# Designing an antibody Fv against 6-carboxy-5,6,7,8-tetrahydropterin synthase

The target is 6-carboxy-5,6,7,8-tetrahydropterin synthase from Pseudomonadota: MGGSDDGFEFICTRRIEFDAAHRILNHESKCKMLHGHRYALEASFTAKKLDDLGRVIDFGTIREVLGSWVEEHLDHNTILSIKDKKLGGKISSETGQKIYYLKENPTAENIANHLLKEICPKLFAKKNVKCVAIKLYETPNCYVETK

The starting Fv, numbered sequentially along each chain: VH: DVQLQESGPSLVKPSQTLSLTCSVTGDSMTPAVLSWIRKFPGNRLEYMGFVDLVEPPQYNPSLKSRISITRDTSKNQYYLDLNSVTTEDTATYYCANSMLKYWGQGTLVTVSA VL: DIVLTQSPATLSVTPGNSVSLSCRASQSISSNLHWYQQKSHESPRLLIKYASTLMSGIPSRFSGSGSGTDFTLSINSVETEDFGMYFCQQSFAYPRTFGGGTKLEIK

The predicted pose of the binder on its target:
């Protein structure tokens, strides 16, 4: 029978690291202060069928597509809520750097969800793959995952 | 590997629009972010701006509203338009990926009456 | 715009000797400084990213150091293929900017 079950598809995952500063508005702790992390992002992909070489997608393609977007917009940059534009505006006026704004507080959960739901679908629309999970580490041992 | 190649006219008259194409070939990878850079006579490099798949393009303020960077994902092509050129726009024009790791070969454009 | 000042403008060296090239930023850019080599009739080649990270395929005789405003590219035991132009570039702020370059030439 030719009908395959999508539950048996292969998953391929690529790790990408970046450095970013952020803060969480209205937090009762040090997270209210601007601070930074060495983030690690693991993006997981599946496809309905393998490519001509038997792959879900080339790992190099994930690096060049998602990695280059992360390098331009997140890496060595500041991630703020759109409600935090006063701080973002001061940073931009003093340094010229572009701030990456999220609709929500830039928690690991919200950054990961943004990558999964908003960014990866657009980046990989032509690649015949789907990003099905994002793990985002704020420290080497602690991560959030969204599916 | 990604291969980038610039193409377009080598001579443009003052006040016209300079239009260049960056074609992506090779491993069928299309960079998410594509930048344009130019090198003037005398070895001065200028970052002109970029376009990507998700966010609006960003331009060097020195080029103001003269510059437009666009893309056609169906053709794996990126475009640079620079309006109202003068002889000061004579340069070798390059396209490059986000980290400026992969560069095209460059194309010399001369602006002359 | 962040100005990057490279010195010297020209550096003459006998192969086998070591050299250092300077790049100074007009404001702190943390480690957001990258080094490129450009030989005649070639496109720029990324040597070092983020001040000190050597790119794959670049000989280990190249190294980078610095943070803030003062950065150095070092070439230990210059070889004949190393002659050409060297540029620094910052990615800290928009617009990204390049230094004026250092020409490394045979003495």
């Amino acid at each position: 029978m030719g009908g395959s079950d999508d539950g048996f598809e292969f998953i391929c995952t690529r790790r990408i690291e970046f450095d970013a500063a952020h803060r969480i508005l209205n937090h009762e702790s040090k997270c209210k202060m601007l601070h930074g992390h060495r983030y690690a992002l693991e993006a997981s992909f599946t496809a309905k069928k393998l490519d001509d070489l038997g792959r879900v997608i080339d790992f190099g393609t994930i690096r060049e597509v998602l990695g280059s977007w992360v390098e331009e917009h997140l890496d060595h940059n500041t991630i703020l809520s759109i409600k935090d534009k006063k701080l973002g505006g001061k940073i931009s006026s003093e340094t010229g750097q572009k701030i990456y704004y999220l609709k929500e507080n830039p928690t690991a959960e919200n950054i990961a969800n943004h990558l999964l739901k908003e960014i990866c679908p657009k980046l990989f629309a032509k690649k015949n793959v789907k990003c099905v999970a994002i793990k985002l580490y704020e420290t080497p041992n602690c991560y959030v995952e969204t599916k | 590997d990604v291969q980038l190649q610039e193409s377009g006219p080598s001579l443009v008259k003052p006040s016209q629009t300079l239009s260049l194409t960056c074609s992506v070939t090779g491993d069928s990878m299309t960079p998410a972010v594509l930048s344009w850079i130019r090198k003037f006579p005398g070895n001065r490099l200028e970052y002109m701006g970029f376009v990507d798949l998700v966010e609006p393009p960003q331009y060097n303020p020195s080029l103001k509203s003269r510059i437009s960077i666009t893309r056609d994902t169906s053709k794996n092509q990126y475009y640079l338009d620079l309006n109202s050129v003068t002889t000061e726009d004579t340069a070798t024009y390059y396209c490059a990926n986000s980290m400026l790791k992969y560069w095209g070969q460059g194309t010399l454009v001369t602006v002359s009456a | 715009d962040i100005v990057l000042t490279q010195s010297p403008a020209t550096l003459s060296v006998t192969p086998g000797n070591s050299v250092s090239l300077s790049c100074r930023a007009s404001q702190s850019i943390s480690s957001n400084l990258h080094w490129y080599q450009q030989k005649s009739h070639e496109s720029p080649r990324l040597l070092i990213k983020y001040a000190s990270t050597l790119m794959s395929g670049i000989p280990s005789r190249f190294s980078g150091s610095g943070s803030g405003t003062d950065f150095t590219l070092s070439i230990n035991s210059v070889e004949t293929e190393d002659f050409g132009m060297y540029f620094c570039q910052q990615s800290f702020a928009y617009p990204r900017t390049f230094g004026g370059g250092t020409k490394l030439e045979i003495k």

Every structure and outcome here is a computed prediction, and none is a measurement.

## Light-chain Tyr94Lys

Light-chain Tyr94, in CDR-L3, hydrogen-bonds to target Glu72, pairs its backbone with Gly96 and rests against Lys98. Under Tyr94Lys, the predicted interface becomes weaker. Lysine keeps the backbone bond and forms a salt bridge with Glu72, but apparently this cannot make up for losing the packing against Lys98.

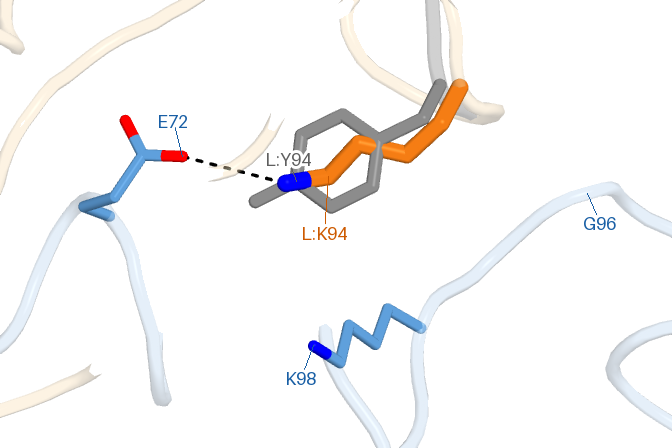
Light-chain Tyr94Lys near Glu72, Gly96 and Lys98, with the old side chain gray, the new one orange and target residues blue. Each close-up shows one of several predicted models, with close polar atoms joined by dashes; only those that persist from model to model count as bonds in the text.

## Light-chain Tyr50Gln

In CDR-L2, light-chain Tyr50 hydrogen-bonds to target Asp75 and lies against His76. The computed verdict on glutamine is that it destabilizes binding. It only grazes Asp75, suggesting that the ring both supplies packing and holds a polar group within reach of this loop.

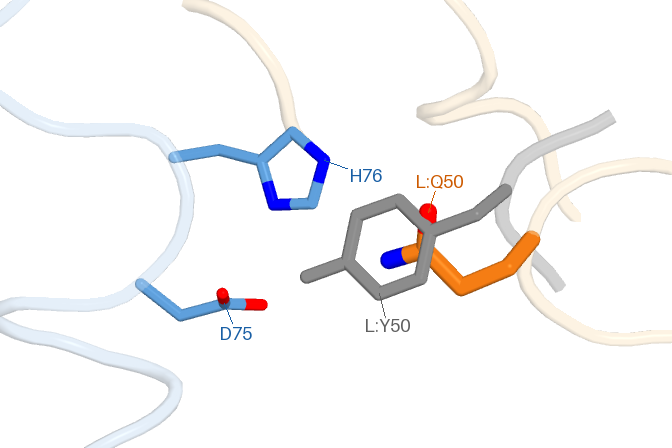
Light-chain Tyr50Gln beside target Asp75 and His76.

## Heavy-chain Thr30Pro/Glu55Phe

Heavy-chain Thr30, in CDR-H1, brushes target Val65 and Lys127. Glu55, in CDR-H2, contacts target Trp69 and His73 and hydrogen-bonds to Tyr100. Introducing both mutations raises predicted binding, and this variant becomes the incumbent.

Pro30 makes little contact, while Phe55 packs against all three rings, and light-chain Lys49 gains a salt bridge to target Glu71. An aromatic patch plausibly prefers phenylalanine to a charge, though the pair's effects cannot be separated.

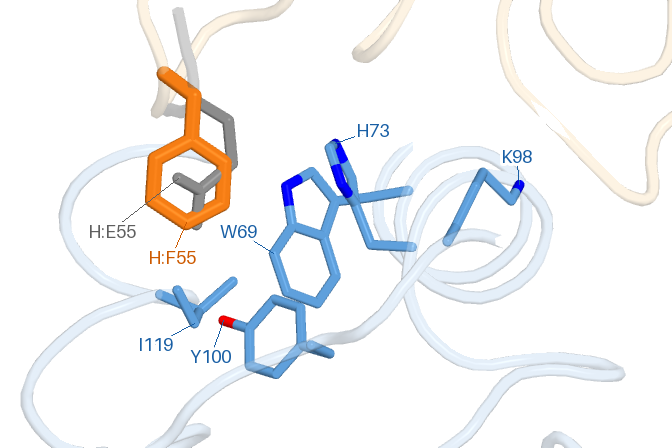
Heavy-chain Glu55Phe among target Trp69, His73, Lys98, Tyr100 and Ile119.

## Heavy-chain Pro30Thr with light-chain Tyr94Arg

Heavy-chain Pro30 skims target Val65, and light-chain Tyr94 touches Glu72 and Lys98. Restoring threonine while adding arginine makes no clear difference to predicted binding, so the incumbent stays.

Thr30 hydrogen-bonds to target Lys127. Arg94 forms a salt bridge with Glu72 and packs against Lys98, at the price of bringing two positive charges together. The light-chain Lys49 salt bridge disappears, so gains and losses may cancel.

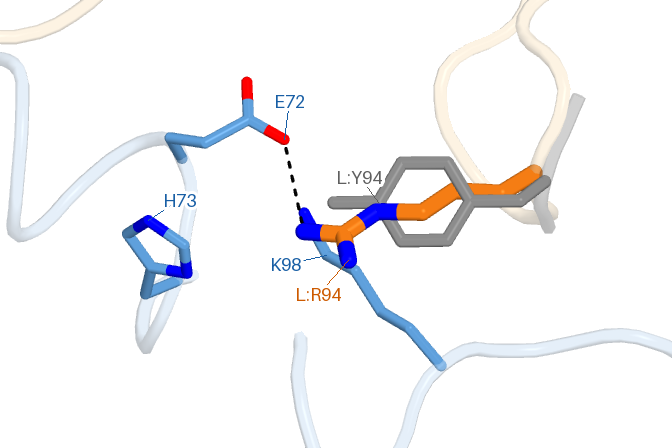
Light-chain Tyr94Arg near target Glu72, His73 and Lys98.

## Light-chain Ala93Ser/Tyr94Arg

Light-chain Ala93 sits against target Gly96, next to Tyr94 and its contacts with Glu72 and Lys98. With both replaced, the modelled interface weakens. Ser93 hydrogen-bonds to the target Thr95 backbone, but Arg94 makes no salt bridge to Glu72 here, and light-chain Lys49 loses its own. Leaving Glu72 without a partner at position 94 may be the cost.

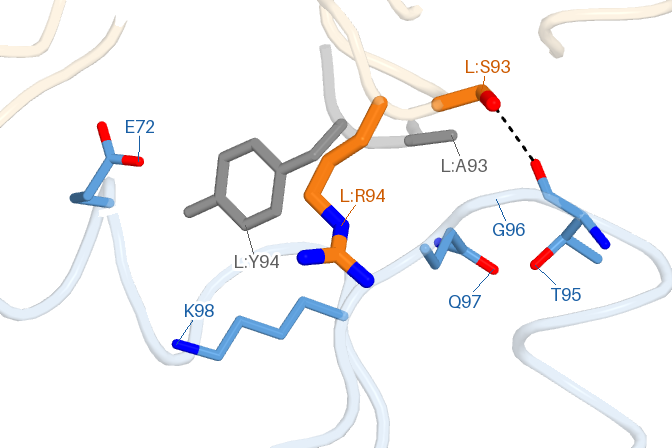
Light-chain Ala93Ser/Tyr94Arg beside target Glu72 and the stretch from Thr95 to Lys98.

## Heavy-chain Lys101Asp

Heavy-chain Lys101, in CDR-H3, lies near the like-charged target Arg63. Reversing its charge is computed to be neutral for binding. Asp101 hardly reaches Arg63, suggesting that this pairing is too peripheral to matter. A new hydrogen bond from heavy-chain Thr73 to target Lys126 does not tip the balance.

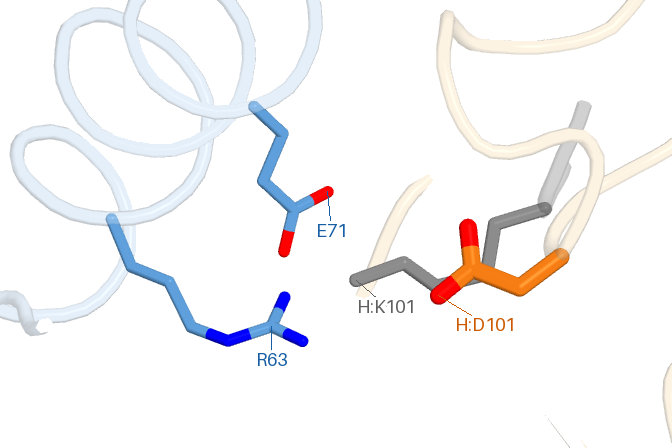
Heavy-chain Lys101Asp near target Arg63 and Glu71.

## Heavy-chain Met29Gly with light-chain Tyr94Arg

Heavy-chain Met29 packs against target Thr61, Val65 and Phe124, while light-chain Tyr94 still meets Glu72 and Lys98. Introducing glycine and arginine raises predicted binding, giving a new incumbent.

Gly29 has no stable contact. Arg94 engages target Glu72 through both a salt bridge and a hydrogen bond to its backbone, pairs backbones with Gly96 and packs against Lys98. Removing methionine may let the Fv settle differently. Arginine has given no gain in its other pairings, so the credit belongs to the combination.

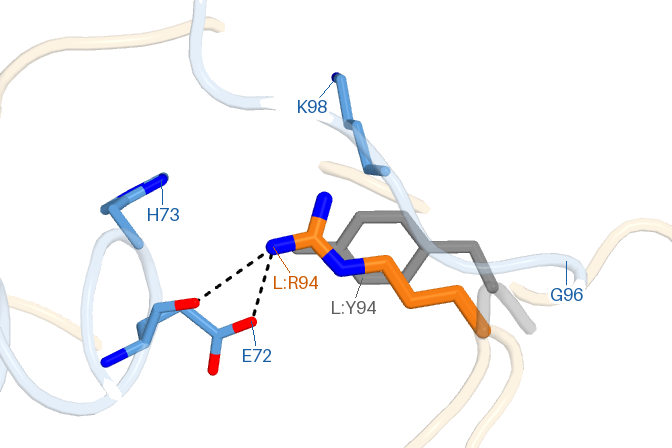
Light-chain Tyr94Arg with target Glu72, His73, Gly96 and Lys98.

## Heavy-chain Phe55Tyr with light-chain Ser31Thr

Heavy-chain Phe55 nestles against target Trp69, His73 and Tyr100, and light-chain Ser31 grazes His76. These two mutations leave predicted binding about where it was, and neither is kept. Tyr55 retains the packing and adds a hydrogen bond to Tyr100, while Thr31 stays marginal. The ring seems to matter more than the hydroxyl.

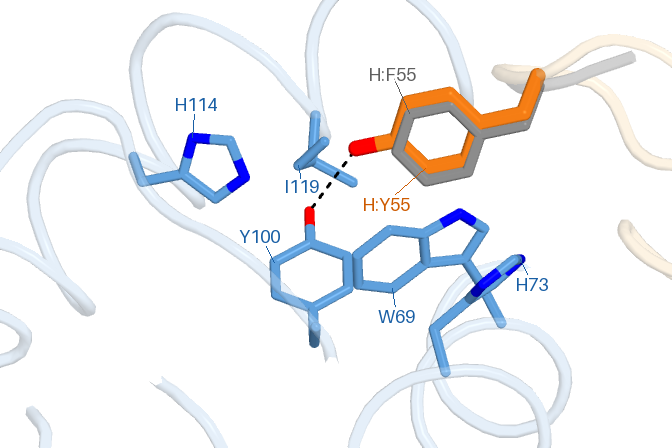
Heavy-chain Phe55Tyr among target Trp69, His73, Tyr100, His114 and Ile119.

## Heavy-chain Asp52Asn

Heavy-chain Asp52, in CDR-H2, hydrogen-bonds to target His73. Under Asp52Asn, the predicted interface becomes far weaker. The variant has no reliable binding pose, so its contacts cannot be read. Since asparagine is nearly the same size, the carboxylate's charge or hydrogen-bonding pattern is probably what counts.

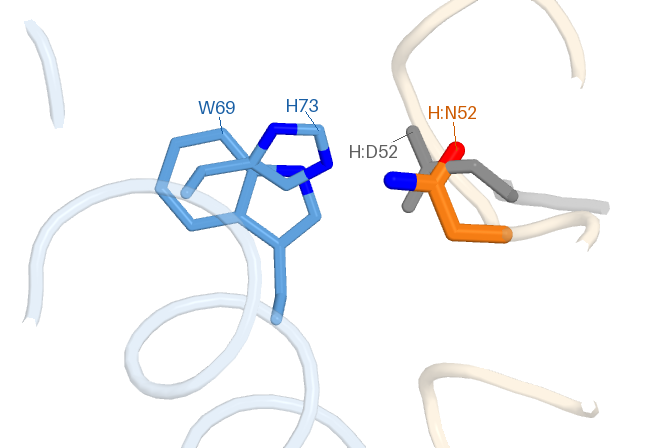
Heavy-chain Asp52Asn, overlaid on the incumbent's pose, near target Trp69 and His73.

## Heavy-chain Phe50Asn with light-chain Tyr50Asn

Heavy-chain Phe50 covers target Glu72 and His73, and light-chain Tyr50 engages Asp75 and His76. The double mutation is predicted to destabilize binding. Heavy-chain Asn50 hydrogen-bonds to Glu72 but gives up the packing, while light-chain Asn50 keeps His76 and loses Asp75. Small amides appear to be poor substitutes for these rings, although either change could dominate.

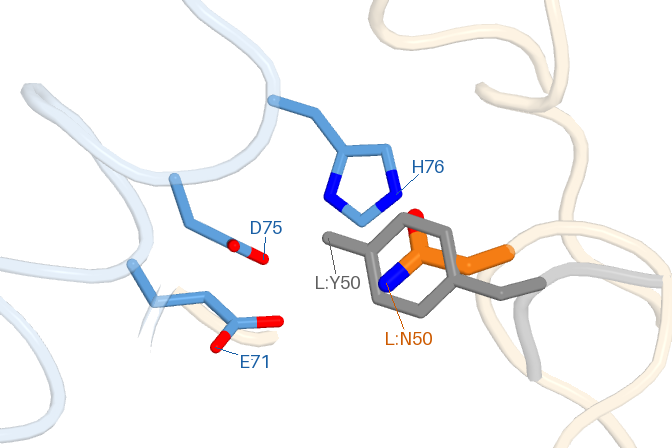
Light-chain Tyr50Asn near target Glu71, Asp75 and His76.

## Light-chain Phe92Tyr

Light-chain Phe92, in CDR-L3, leans on target Thr95. Introducing tyrosine leaves predicted binding intact, and the incumbent stands. Tyr92 also reaches target Gln97, but its hydroxyl finds no hydrogen-bond partner on the target, which may be why it adds nothing.

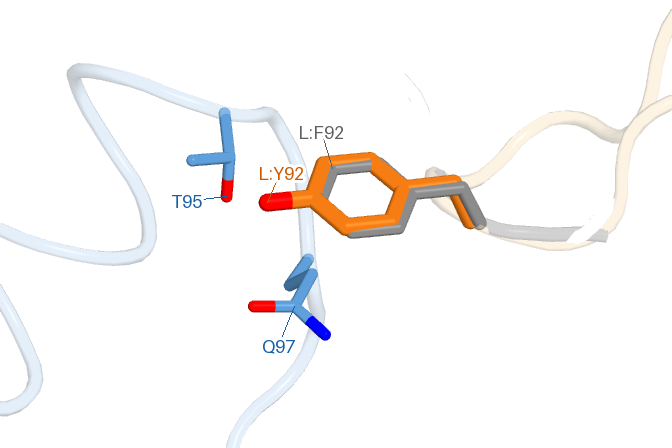
Light-chain Phe92Tyr beside target Thr95 and Gln97.

## Heavy-chain Ser28Asn

Heavy-chain Ser28 touches target Gly60 and makes a backbone hydrogen bond to Thr61. Asparagine does not appreciably change predicted binding and is not kept. It hydrogen-bonds to target Asp58 and Thr61 and extends to Glu64, while light-chain Arg94 loses its bond to the Glu72 backbone. The new polar contacts may do little more than replace water.

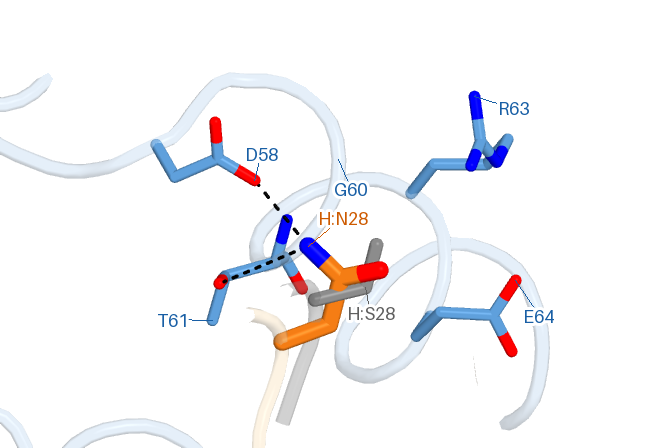
Heavy-chain Ser28Asn near target Asp58, Gly60, Thr61, Arg63 and Glu64.

## Heavy-chain Phe55Asp

This mutation removes the heavy-chain ring that meets target Trp69, His73 and Tyr100. With aspartate there, the computed interface is weaker. Asp55 only brushes His73, supporting the idea that this patch favors a broad aromatic surface over an acid.

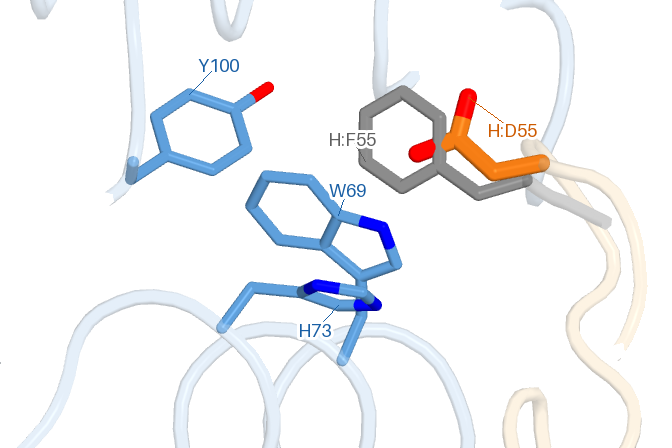
Heavy-chain Phe55Asp facing target Trp69, His73 and Tyr100.

## Heavy-chain Asp52Thr

Here threonine replaces the heavy-chain aspartate that hydrogen-bonds to target His73. The predicted verdict is strongly destabilizing, and no dependable pose emerges. Neither an amide nor a hydroxyl stands in for the carboxylate, which suggests that it anchors CDR-H2.

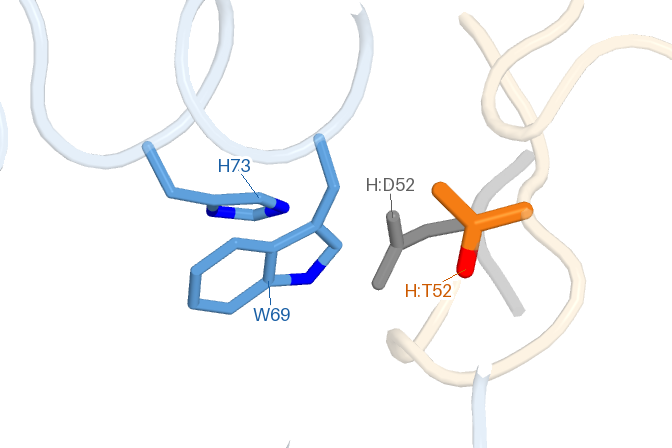
Heavy-chain Asp52Thr, overlaid on the incumbent's pose, near target Trp69 and His73.

## Heavy-chain Gln58Asn

Heavy-chain Gln58, in CDR-H2, hydrogen-bonds to target Lys98. Shortening it to asparagine raises predicted binding, and the variant takes over as incumbent.

Asn58 makes no lasting target contact, so its own contacts do not explain the gain. Elsewhere, heavy-chain Ser28 gains a hydrogen bond to target Asp58, and the Gly29 backbone gains one to Thr61. A small shift in the Fv's seating may be responsible.

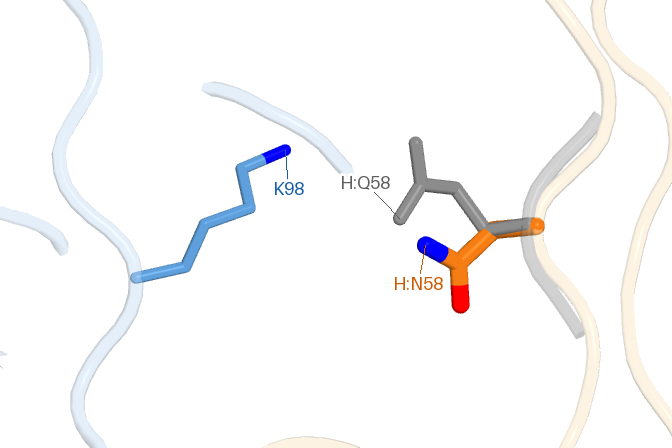
Heavy-chain Gln58Asn near target Lys98.

## Heavy-chain Val33Asn

Heavy-chain Val33, in CDR-H1, packs against target Glu72. Asparagine here hurts predicted binding. It keeps that contact and hydrogen-bonds to the target Ser68 backbone, but heavy-chain Ser28 and Gly29 lose their recently gained bonds. The polar side chain may pull the loop out of position.

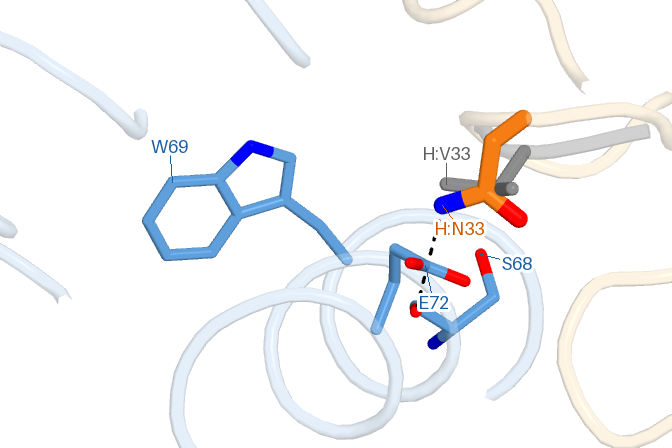
Heavy-chain Val33Asn among target Ser68, Trp69 and Glu72.

## Heavy-chain Gly29Gln/Leu53Ser

Heavy-chain Gly29 hydrogen-bonds to target Thr61 through its backbone, and Leu53 rests on target Leu123. Under both mutations, the predicted interface weakens, so the incumbent stays.

Gln29 trades the hydrogen bond for packing, and Ser53 scarcely reaches Lys122 and Leu123. Heavy-chain Ser28 also loses target Asp58 and Gly60, and Ala32 loses its backbone bond to Glu64. A displaced CDR-H1, lost hydrophobic contact or both could be responsible.

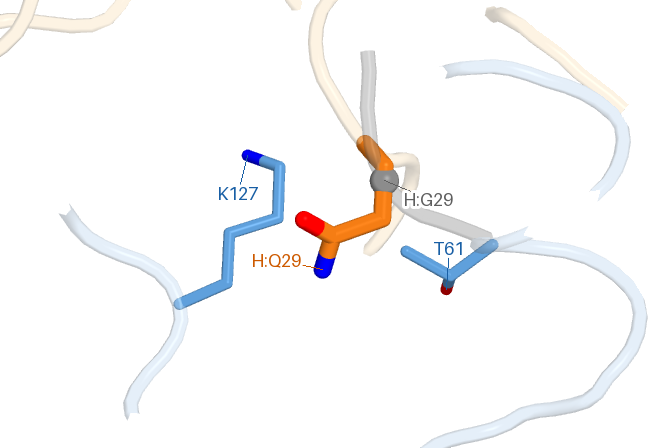
Heavy-chain Gly29Gln near target Thr61 and Lys127.

## The overall best design

The best design carries heavy-chain Met29Gly/Thr30Pro/Glu55Phe/Gln58Asn and light-chain Tyr94Arg. Its modelled interface is confident, and its predicted binding is far better than the starting Fv's.

Its sequence: VH: DVQLQESGPSLVKPSQTLSLTCSVTGDSGPPAVLSWIRKFPGNRLEYMGFVDLVFPPNYNPSLKSRISITRDTSKNQYYLDLNSVTTEDTATYYCANSMLKYWGQGTLVTVSA VL: DIVLTQSPATLSVTPGNSVSLSCRASQSISSNLHWYQQKSHESPRLLIKYASTLMSGIPSRFSGSGSGTDFTLSINSVETEDFGMYFCQQSFARPRTFGGGTKLEIK

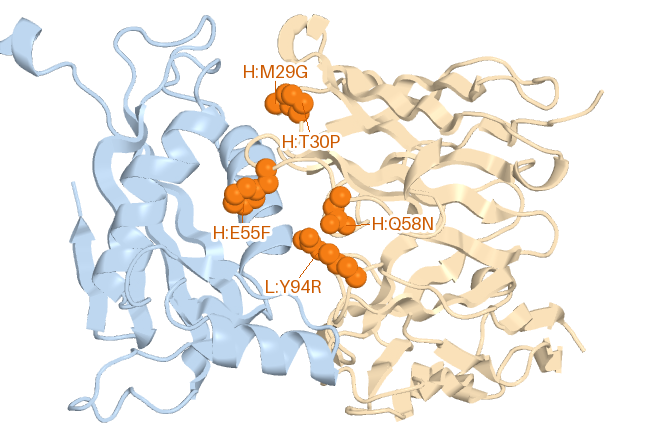
The final complex, with the target pale blue, the binder pale orange and side chains that differ from the start as orange spheres.

## What this target wants from a binder

The predictions most strongly favor aspartate at heavy-chain 52, facing target His73. Around it, they favor phenylalanine or tyrosine at heavy-chain 55, against target Trp69, His73 and Tyr100. The best design also keeps nonpolar heavy-chain Leu53 on target Leu123, and Val54 against Trp69, Ile119, Lys122 and Leu123.

Target Glu72 is the other hub, with packing from heavy-chain Val33 and Phe50 and salt bridges from light-chain Arg94 and Arg96. Arginine at 94 is favored only alongside heavy-chain Gly29. Light-chain 50 does best as tyrosine, spanning target Asp75 and His76, and heavy-chain 58 prefers asparagine to glutamine.

The predictions argue against neutralizing heavy-chain Asp52, placing lysine at light-chain 94, and swapping packed rings or nonpolar side chains for small polar ones. An extra hydrogen bond seldom pays here, especially when it costs contacts elsewhere.